Interviewer: The target is an SMc04008-like domain-containing protein from Erythrobacteraceae: MDTNTDTLDQLPDDVAAAAFRRLVRHLQHRHDAQNIDLMGLSGFCRNCLADWILDAGFEGDKADARELIHGMPQNEWKATRQTPATDEQLARMKESVAKNRVE

The starting nanobody, numbered sequentially along its chain, is: QVQLQESGGGLVQPGGSLRLSCAASGRTYGILFMSWFRQAPGKEREFVATASWSVDEDFYADSVQGRFTVSRDNAKNTVYLQMNSLKPEDTAVYYCAIEKMLRSGPTRVYWGQGTQVTVSS

Computed backbone of the complex, before any changes:
Amino acid sequence: MDTNTDTLDQLPDDVAAAAFRRLVRHLQHRHDAQNIDLMGLSGFCRNCLADWILDAGFEGDKADARELIHGMPQNEWKATRQTPATDEQLARMKESVAKNRVE
Amino acid sequence: QVQLQESGGGLVQPGGSLRLSCAASGRTYGILFMSWFRQAPGKEREFVATASWSVDEDFYADSVQGRFTVSRDNAKNTVYLQMNSLKPEDTAVYYCAIEKMLRSGPTRVYWGQGTQVTVSS
């Protein structure tokens, strides 16, 4: 999987799992941090984390994974936490995601 | 290992409507955007519309704003392009594209084969 011999391999699986759960719980707590702003800053967001656990073998569909990562169903998140995107947020997201590309 | 299939193209009279579909299959996790582009004979490929799955926002080229609408079916990994009030200038091959995050972290763009839309009286 990771072929770097001395970097991320230094984390035992149980340590990595504990740290990941802490990250997710922190993001659930910080519901003021909009997914579009996370995308604009770093090129990924909570929905990306949901896709990562699915790709790693999580048993469930996209809705199940998104609910796990957000700590509530996606329709509830949209209704109670998500704000409409501004043009500036969209522009920042597009620029940030372009930096993720290979080639 | 992701495949895109466009469908729904055809011949329509000016003022008419068509609905295009783009279905993603295979390794579909990590899709950030599903977008529509079009290319008319002798012209460069141009952006039409995007459905952003990552943040649930849609955006459009000025030339189609108000006439075209994207929508999504998350369960089917499918994006639709509803094209209303069609004009002869909309005649083109329409391509679906996805921007998908790889396991290593970077993204890659994948293209479908295209579907022909012809607007003619």
């Amino acid at each position: 999987m990771d072929t770097n011999t001395d970097t991320l391999d230094q984390l035992p699986d149980d340590v990595a799992a504990a740290a990941f759960r802490r990250l997710v719980r922190h993001l659930q707590h910080r519901h003021d941090a909009q997914n579009i702003d996370l995308m604009g800053l770093s090129g990924f967001c909570r929905n990306c984390l949901a896709d990562w656990i699915l790709d790693a073998g999580f048993e469930g569909d996209k809705a199940d994974a998104r609910e796990l990562i957000h700590g509530m169903p996606q329709n509830e998140w949209k209704a109670t936490r998500q704000t409409p995107a501004t043009d500036e947020q969209l522009a920042r997201m597009k620029e940030s995601v372009a930096k993720n590309r290979v080639e | 290992q992701v495949q895109l299939q466009e469908s729904g193209g055809g011949l329509v009279q000016p003022g008419g409507s068509l609905r295009l579909s783009c279905a993603a299959s295979g390794r579909t996790y990590g899709i950030l955007f599903m977008s529509w582009f079009r290319q008319a004979p002798g012209k460069e490929r141009e952006f039409v519309a995007t459905a952003s799955w990552s943040v649930d926002e849609d955006f459009y080229a000025d030339s189609v704003q108000g006439r075209f609408t994207v929508s999504r079916d998350n369960a089917k990994n499918t994006v639709y392009l509803q094209m209303n009030s069609l004009k002869p200038e909309d005649t083109a091959v329409y391509y679906c594209a996805i921007e998908k995050m790889l396991r290593s972290g970077p993204t890659r763009v994948y293209w479908g084969q295209g579907t022909q839309v012809t607007v003619s009286s």

Designer: All structures and mutation effects here are computed predictions, not measurements.

Interviewer: Binder P106, in CDR3, rests against target V102. Is P106R predicted to strengthen or weaken binding?

Designer: To strengthen it, so this becomes the running best. Arginine keeps the V102 contact, lies against target N100 and hydrogen-bonds to the backbone of target N100 and R101. Proline cannot donate such bonds, which probably explains the gain.

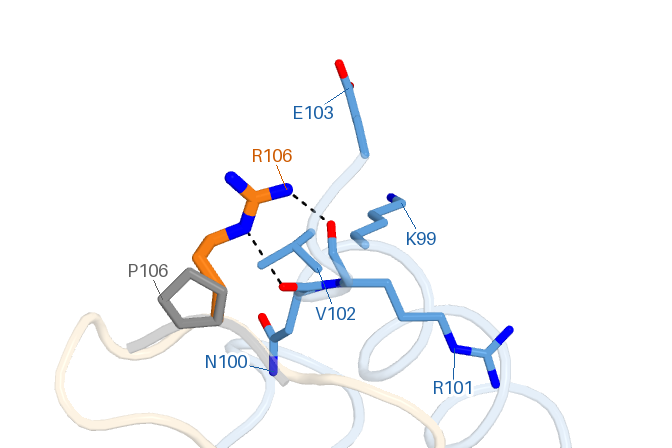
P106R beside target N100, R101 and V102, with the old side chain gray, the new one orange and target residues blue. Dashes in these pictures mark polar contacts in a single prediction; the description keeps to bonds found in a majority of the models.

Interviewer: Binder S54, in CDR2, touches target M39 and bonds through its backbone to target N47. Should S54A bind more tightly or more loosely than the running best?

Designer: More tightly, by prediction, and it is carried forward with P106R. Alanine keeps those contacts, while binder D56 shifts its salt bridge from target R66 to K78. A methyl group may suit the neighboring methionine better than a hydroxyl does.

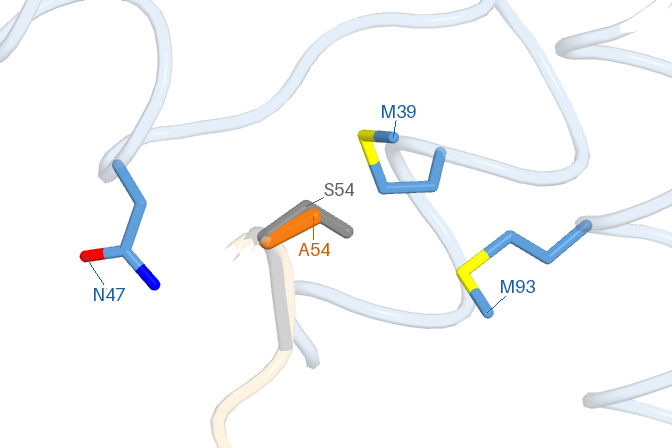
S54A with target M39, N47 and M93.

Interviewer: Binder L32, in CDR1, only grazes target M39, C48 and V97. Before I order L32F, is it expected to hurt binding?

Designer: Yes, badly, so leucine stays. Phenylalanine makes fuller contact with those residues, but binder V55 and D56 lose their backbone hydrogen bonds to target Q82 and K78. The larger ring may nudge CDR2 out of place.

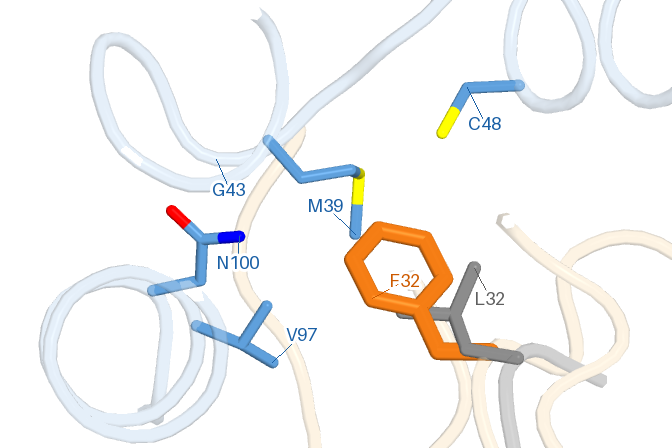
L32F with target M39, C48 and V97.

Interviewer: Binder W53, in CDR2, makes backbone hydrogen bonds to target N47 and R66. How does W53L compare with the running best in predicted affinity?

Designer: It matches closely, and the running best is unchanged. Leucine keeps the bond to R66 and loses the one to N47. This position seems to work mainly through its backbone, with little need for the indole ring.

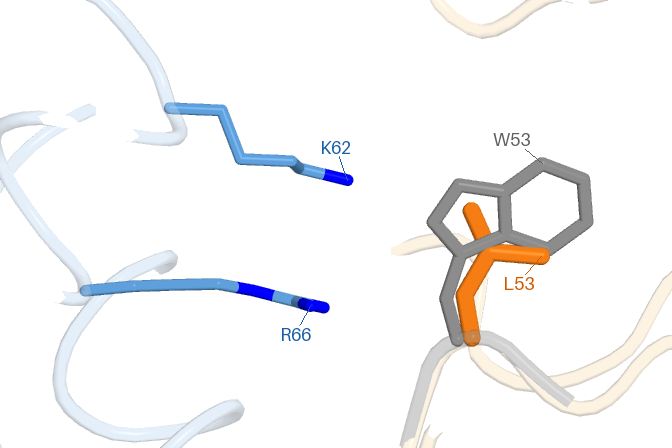
W53L with target K62 and R66.

Interviewer: Pair that mutation with one at binder R106, which bonds to the backbone of target N100 and R101. Does W53L/R106Y leave modelled binding better or worse?

Designer: Worse, so the pair is set aside. Tyrosine lies against target N100 and V102 but lacks arginine's hydrogen bonds, while L53 again bonds only to target R66. Since W53L alone is about neutral, the loss at 106 is the likelier cause.

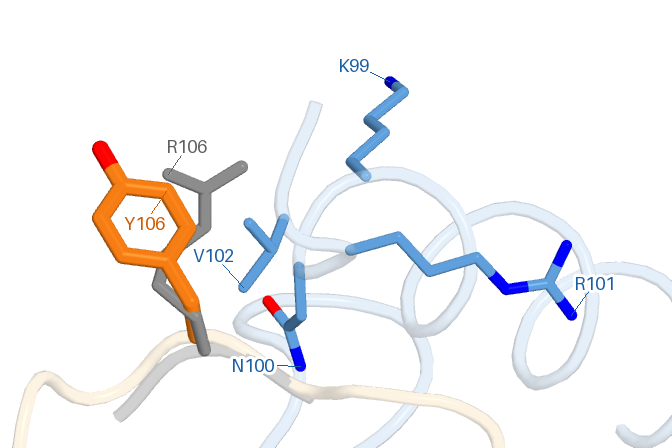
R106Y with target N100, R101 and V102.

Interviewer: Binder R108, in CDR3, also contacts target V102. What is the expected affinity change for R108Y?

Designer: A decrease, so arginine stays. Tyrosine still touches V102, and the contacts don't explain the difference.

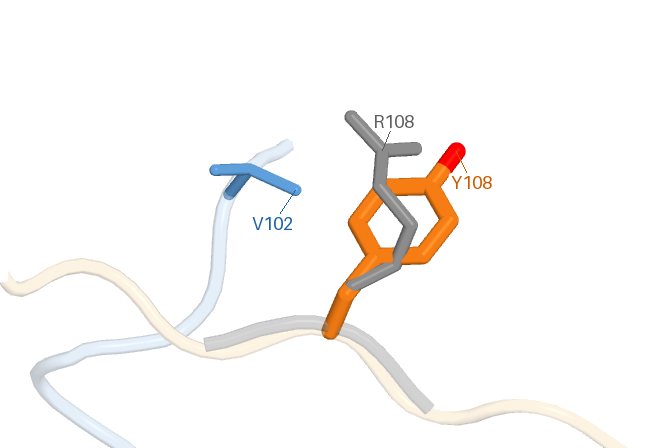
R108Y with target V102.

Interviewer: Binder M101, in CDR3, sits against target C48 and W52. Is M101L predicted to strengthen or weaken binding?

Designer: To weaken it greatly, and it is dropped. Leucine keeps W52 but loses C48, and binder D56 loses its backbone bond to target K78. Methionine's flexible, unbranched chain probably reaches along this helical surface in a way that branched leucine cannot.

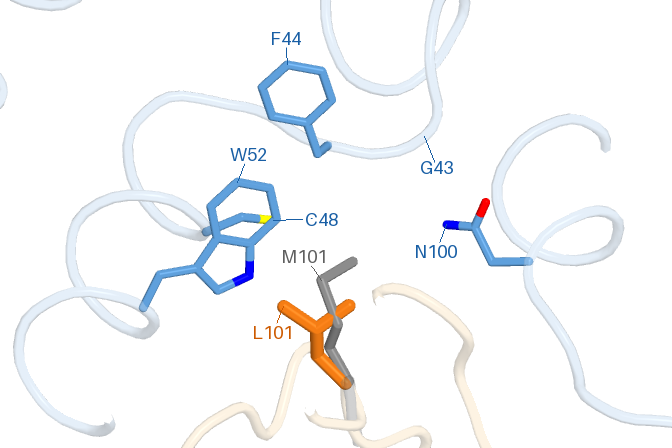
M101L with target F44, C48 and W52.

Interviewer: Binder R106 touches target N100 and V102 as well as bonding to that stretch of backbone. Should the reversion R106P bind more tightly or more loosely?

Designer: Far more loosely, in the prediction, so arginine remains. Proline retains only the V102 contact, and binder R108 loses its own contact there. That supports the idea that arginine's hydrogen bonds secure CDR3 against the target's C-terminal end.

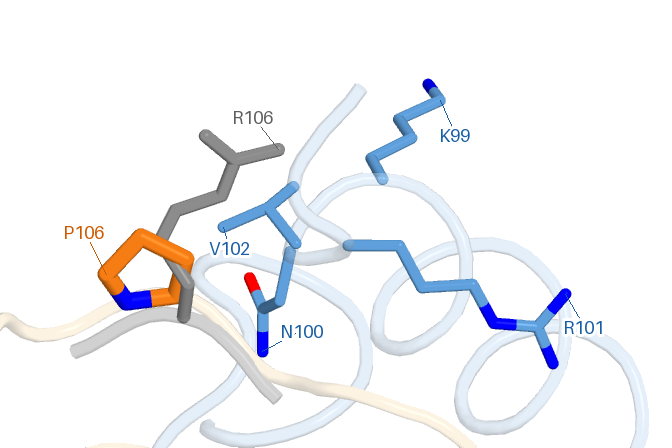
R106P with target N100, R101 and V102.

Interviewer: Binder A54 touches target M39, with a backbone bond to target N47. Before A54L goes on an order sheet, does it hurt predicted binding?

Designer: Yes, severely, so alanine is kept. Leucine preserves those contacts and adds target C45, but binder D56 loses its backbone bond to target K78. With alanine ahead of both serine and leucine, I infer a tight space suited to something small and nonpolar.

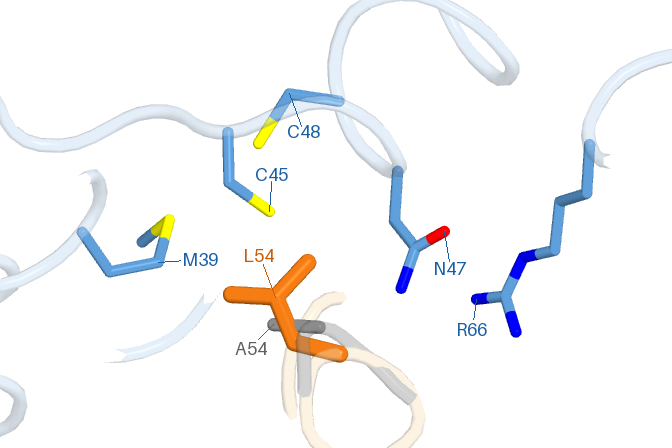
A54L with target M39, C45 and N47.

Interviewer: Binder I31, in CDR1, just brushes target D51. How does I31S compare with the running best in computed affinity?

Designer: They are about level, and the mutation isn't adopted. Serine makes only glancing contact with target D51 and K62. Tolerance of such a different side chain suggests that this position contributes little to the interface.

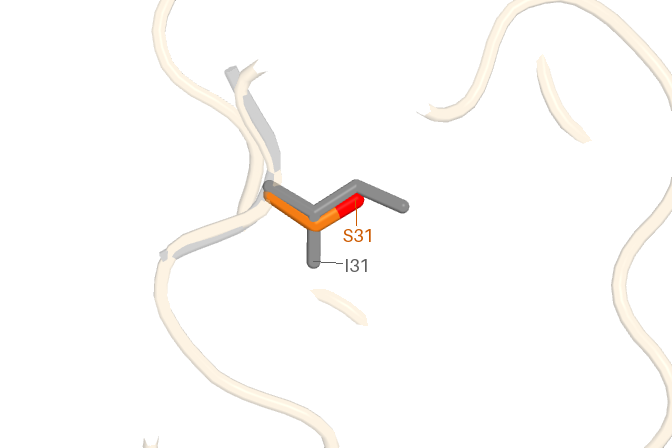
I31S, with no target residue near enough to be drawn.

Interviewer: Binder V55, in CDR2, nestles against target N35, I36 and M93, with a backbone bond to target Q82. Does V55Y leave predicted binding better or worse?

Designer: Much worse, so valine stays. Tyrosine keeps I36, M93 and the bond, but trades N35 for target L90. The contacts alone hardly explain so large a drop, though the ring may be too bulky for the space between these helices.

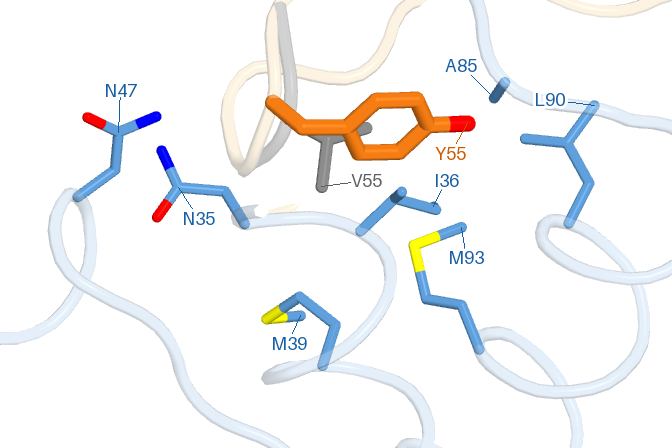
V55Y with target N35, I36, L90 and M93.

Interviewer: Binder R106 bonds to the backbone of target N100 and R101, while binder T107 touches N100 and pairs backbone to backbone with target N100 and V102. What affinity change is expected for R106K/T107S?

Designer: A large decrease, and neither is kept. Serine preserves threonine's contacts, but lysine touches only V102 and loses the hydrogen bonds. Positive charge alone may be no substitute for arginine's guanidinium group, although this design cannot separate the two mutations.

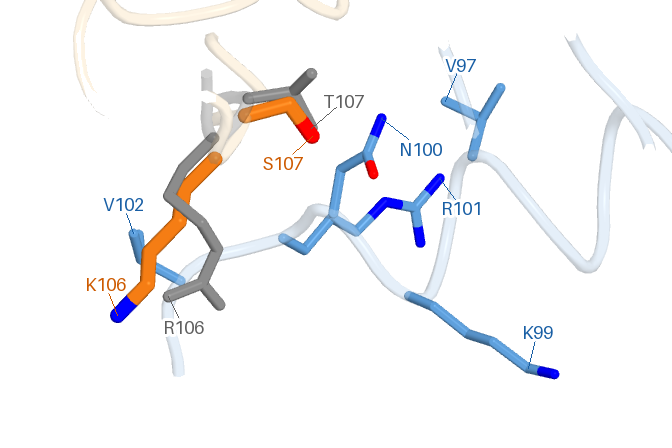
R106K/T107S with target N100, R101 and V102.

Interviewer: In CDR3, binder R103 forms a salt bridge with target D55, and binder R108 leans on target V102. Is R103L/R108I predicted to strengthen or weaken binding?

Designer: To weaken it sharply, so both arginines stay. Leucine scarcely reaches D55 and has no charge to pair with it, while isoleucine still contacts V102. The lost salt bridge is a plausible cause, but R108Y also does harm while keeping its contact, so either mutation could contribute.

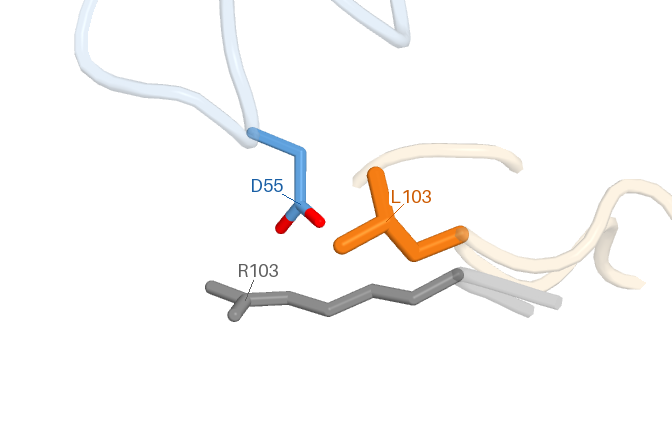
R103L with target D55.

Interviewer: Binder D56, in CDR2, meets target K78 through packing, a salt bridge and a backbone hydrogen bond. Should D56N bind more tightly or more loosely?

Designer: Neither; it is predicted to bind about as well, and aspartate remains. Asparagine keeps only the backbone bond. The charge pair apparently adds little, perhaps because water competes for both partners.

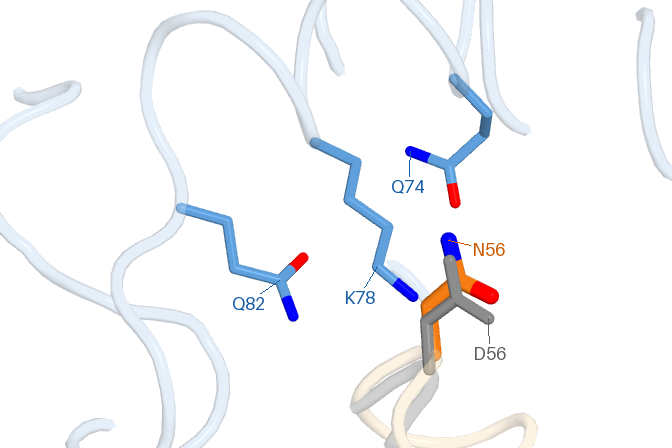
D56N with target Q74, K78 and Q82.

Interviewer: Binder T107 pairs with the backbone of target N100 and V102, and binder V109, also in CDR3, touches target R101. Before I order T107Q/V109Y, is it expected to hurt binding?

Designer: Yes, heavily, and it is discarded. The prediction cannot place this nanobody on the target reliably, so there are no new contacts to interpret. The larger side chains might disrupt the backbone pairing, but that is a guess, and neither can be singled out.

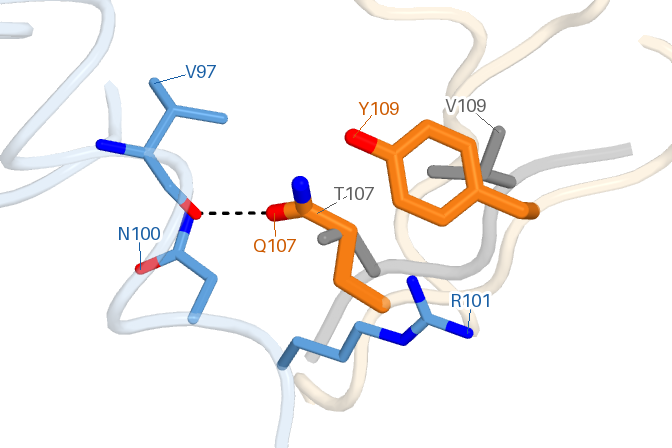
T107Q/V109Y with target V97, N100 and R101.

Interviewer: In CDR2, binder S52 has no consistent target contact, and binder W53 makes backbone bonds to target N47 and R66. How does S52A/W53L compare with the running best in predicted affinity?

Designer: It comes out ahead and becomes the running best. Alanine lightly touches target M93, and leucine keeps the R66 bond. Binder V55 gains contact with target M39, binder E57 with target L90, and binder D56 forms a salt bridge with target R66. In exchange, binder A54 leaves M39, and the backbone bonds to target Q82 and K78 go.

The loop seems to settle differently. Since W53L alone is neutral, the gain probably comes from S52A or from the combination. The same backbone bonds disappear with L32F, so their loss alone is a poor guide to the outcome.

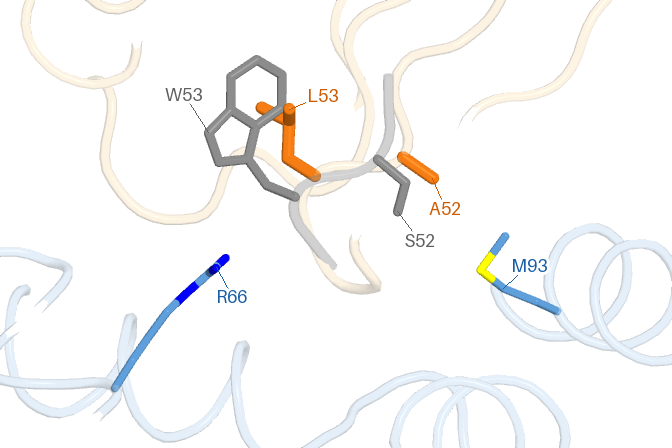
S52A/W53L with target R66 and M93.

Interviewer: Which design is best overall?

Designer: The one carrying S52A/W53L/S54A/P106R. It is predicted to bind far better than the start, with a confidently modelled interface. Its sequence is: QVQLQESGGGLVQPGGSLRLSCAASGRTYGILFMSWFRQAPGKEREFVATAALAVDEDFYADSVQGRFTVSRDNAKNTVYLQMNSLKPEDTAVYYCAIEKMLRSGRTRVYWGQGTQVTVSS

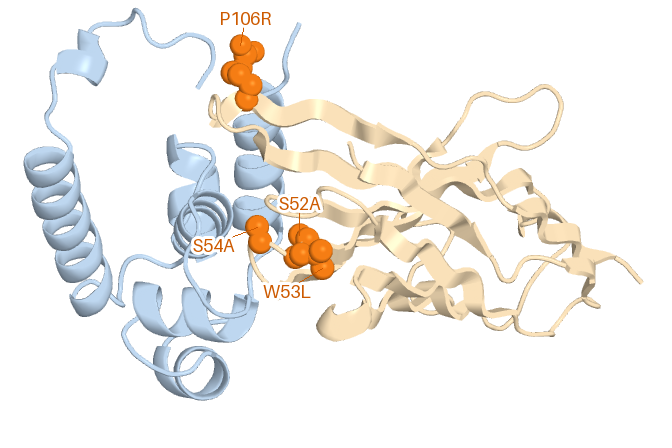
The whole final complex, with the target pale blue, the binder pale orange and side chains that differ from the start as orange spheres.

Interviewer: What does this target want from a binder?

Designer: The predictions favor a CDR3 that holds the backbone of the target's C-terminal end, with arginine at binder position 106 donating hydrogen bonds and T107 pairing alongside. They also favor flexible methionine at binder 101 against target W52, and arginine at binder 108 against target V102. Binder R103 opposite target D55 looks worth keeping, though it is only changed as part of a pair.

In CDR2, they favor compact nonpolar side chains: alanine at 54, valine at 55 against target N35, I36, M39 and M93, and alanine at 52 together with leucine at 53. Binder Y29, F33, E57, F59 and E99 complete the interface, but no mutation tests their importance. Binder positions 31, 53 and 56 tolerate the substitutions tried.

The predictions argue against extra bulk at binder 32, 54 and 55, leucine at 101, replacing the CDR3 arginines, and enlarging 107 and 109 together. On this surface, a larger side chain can gain contacts and still lower predicted affinity.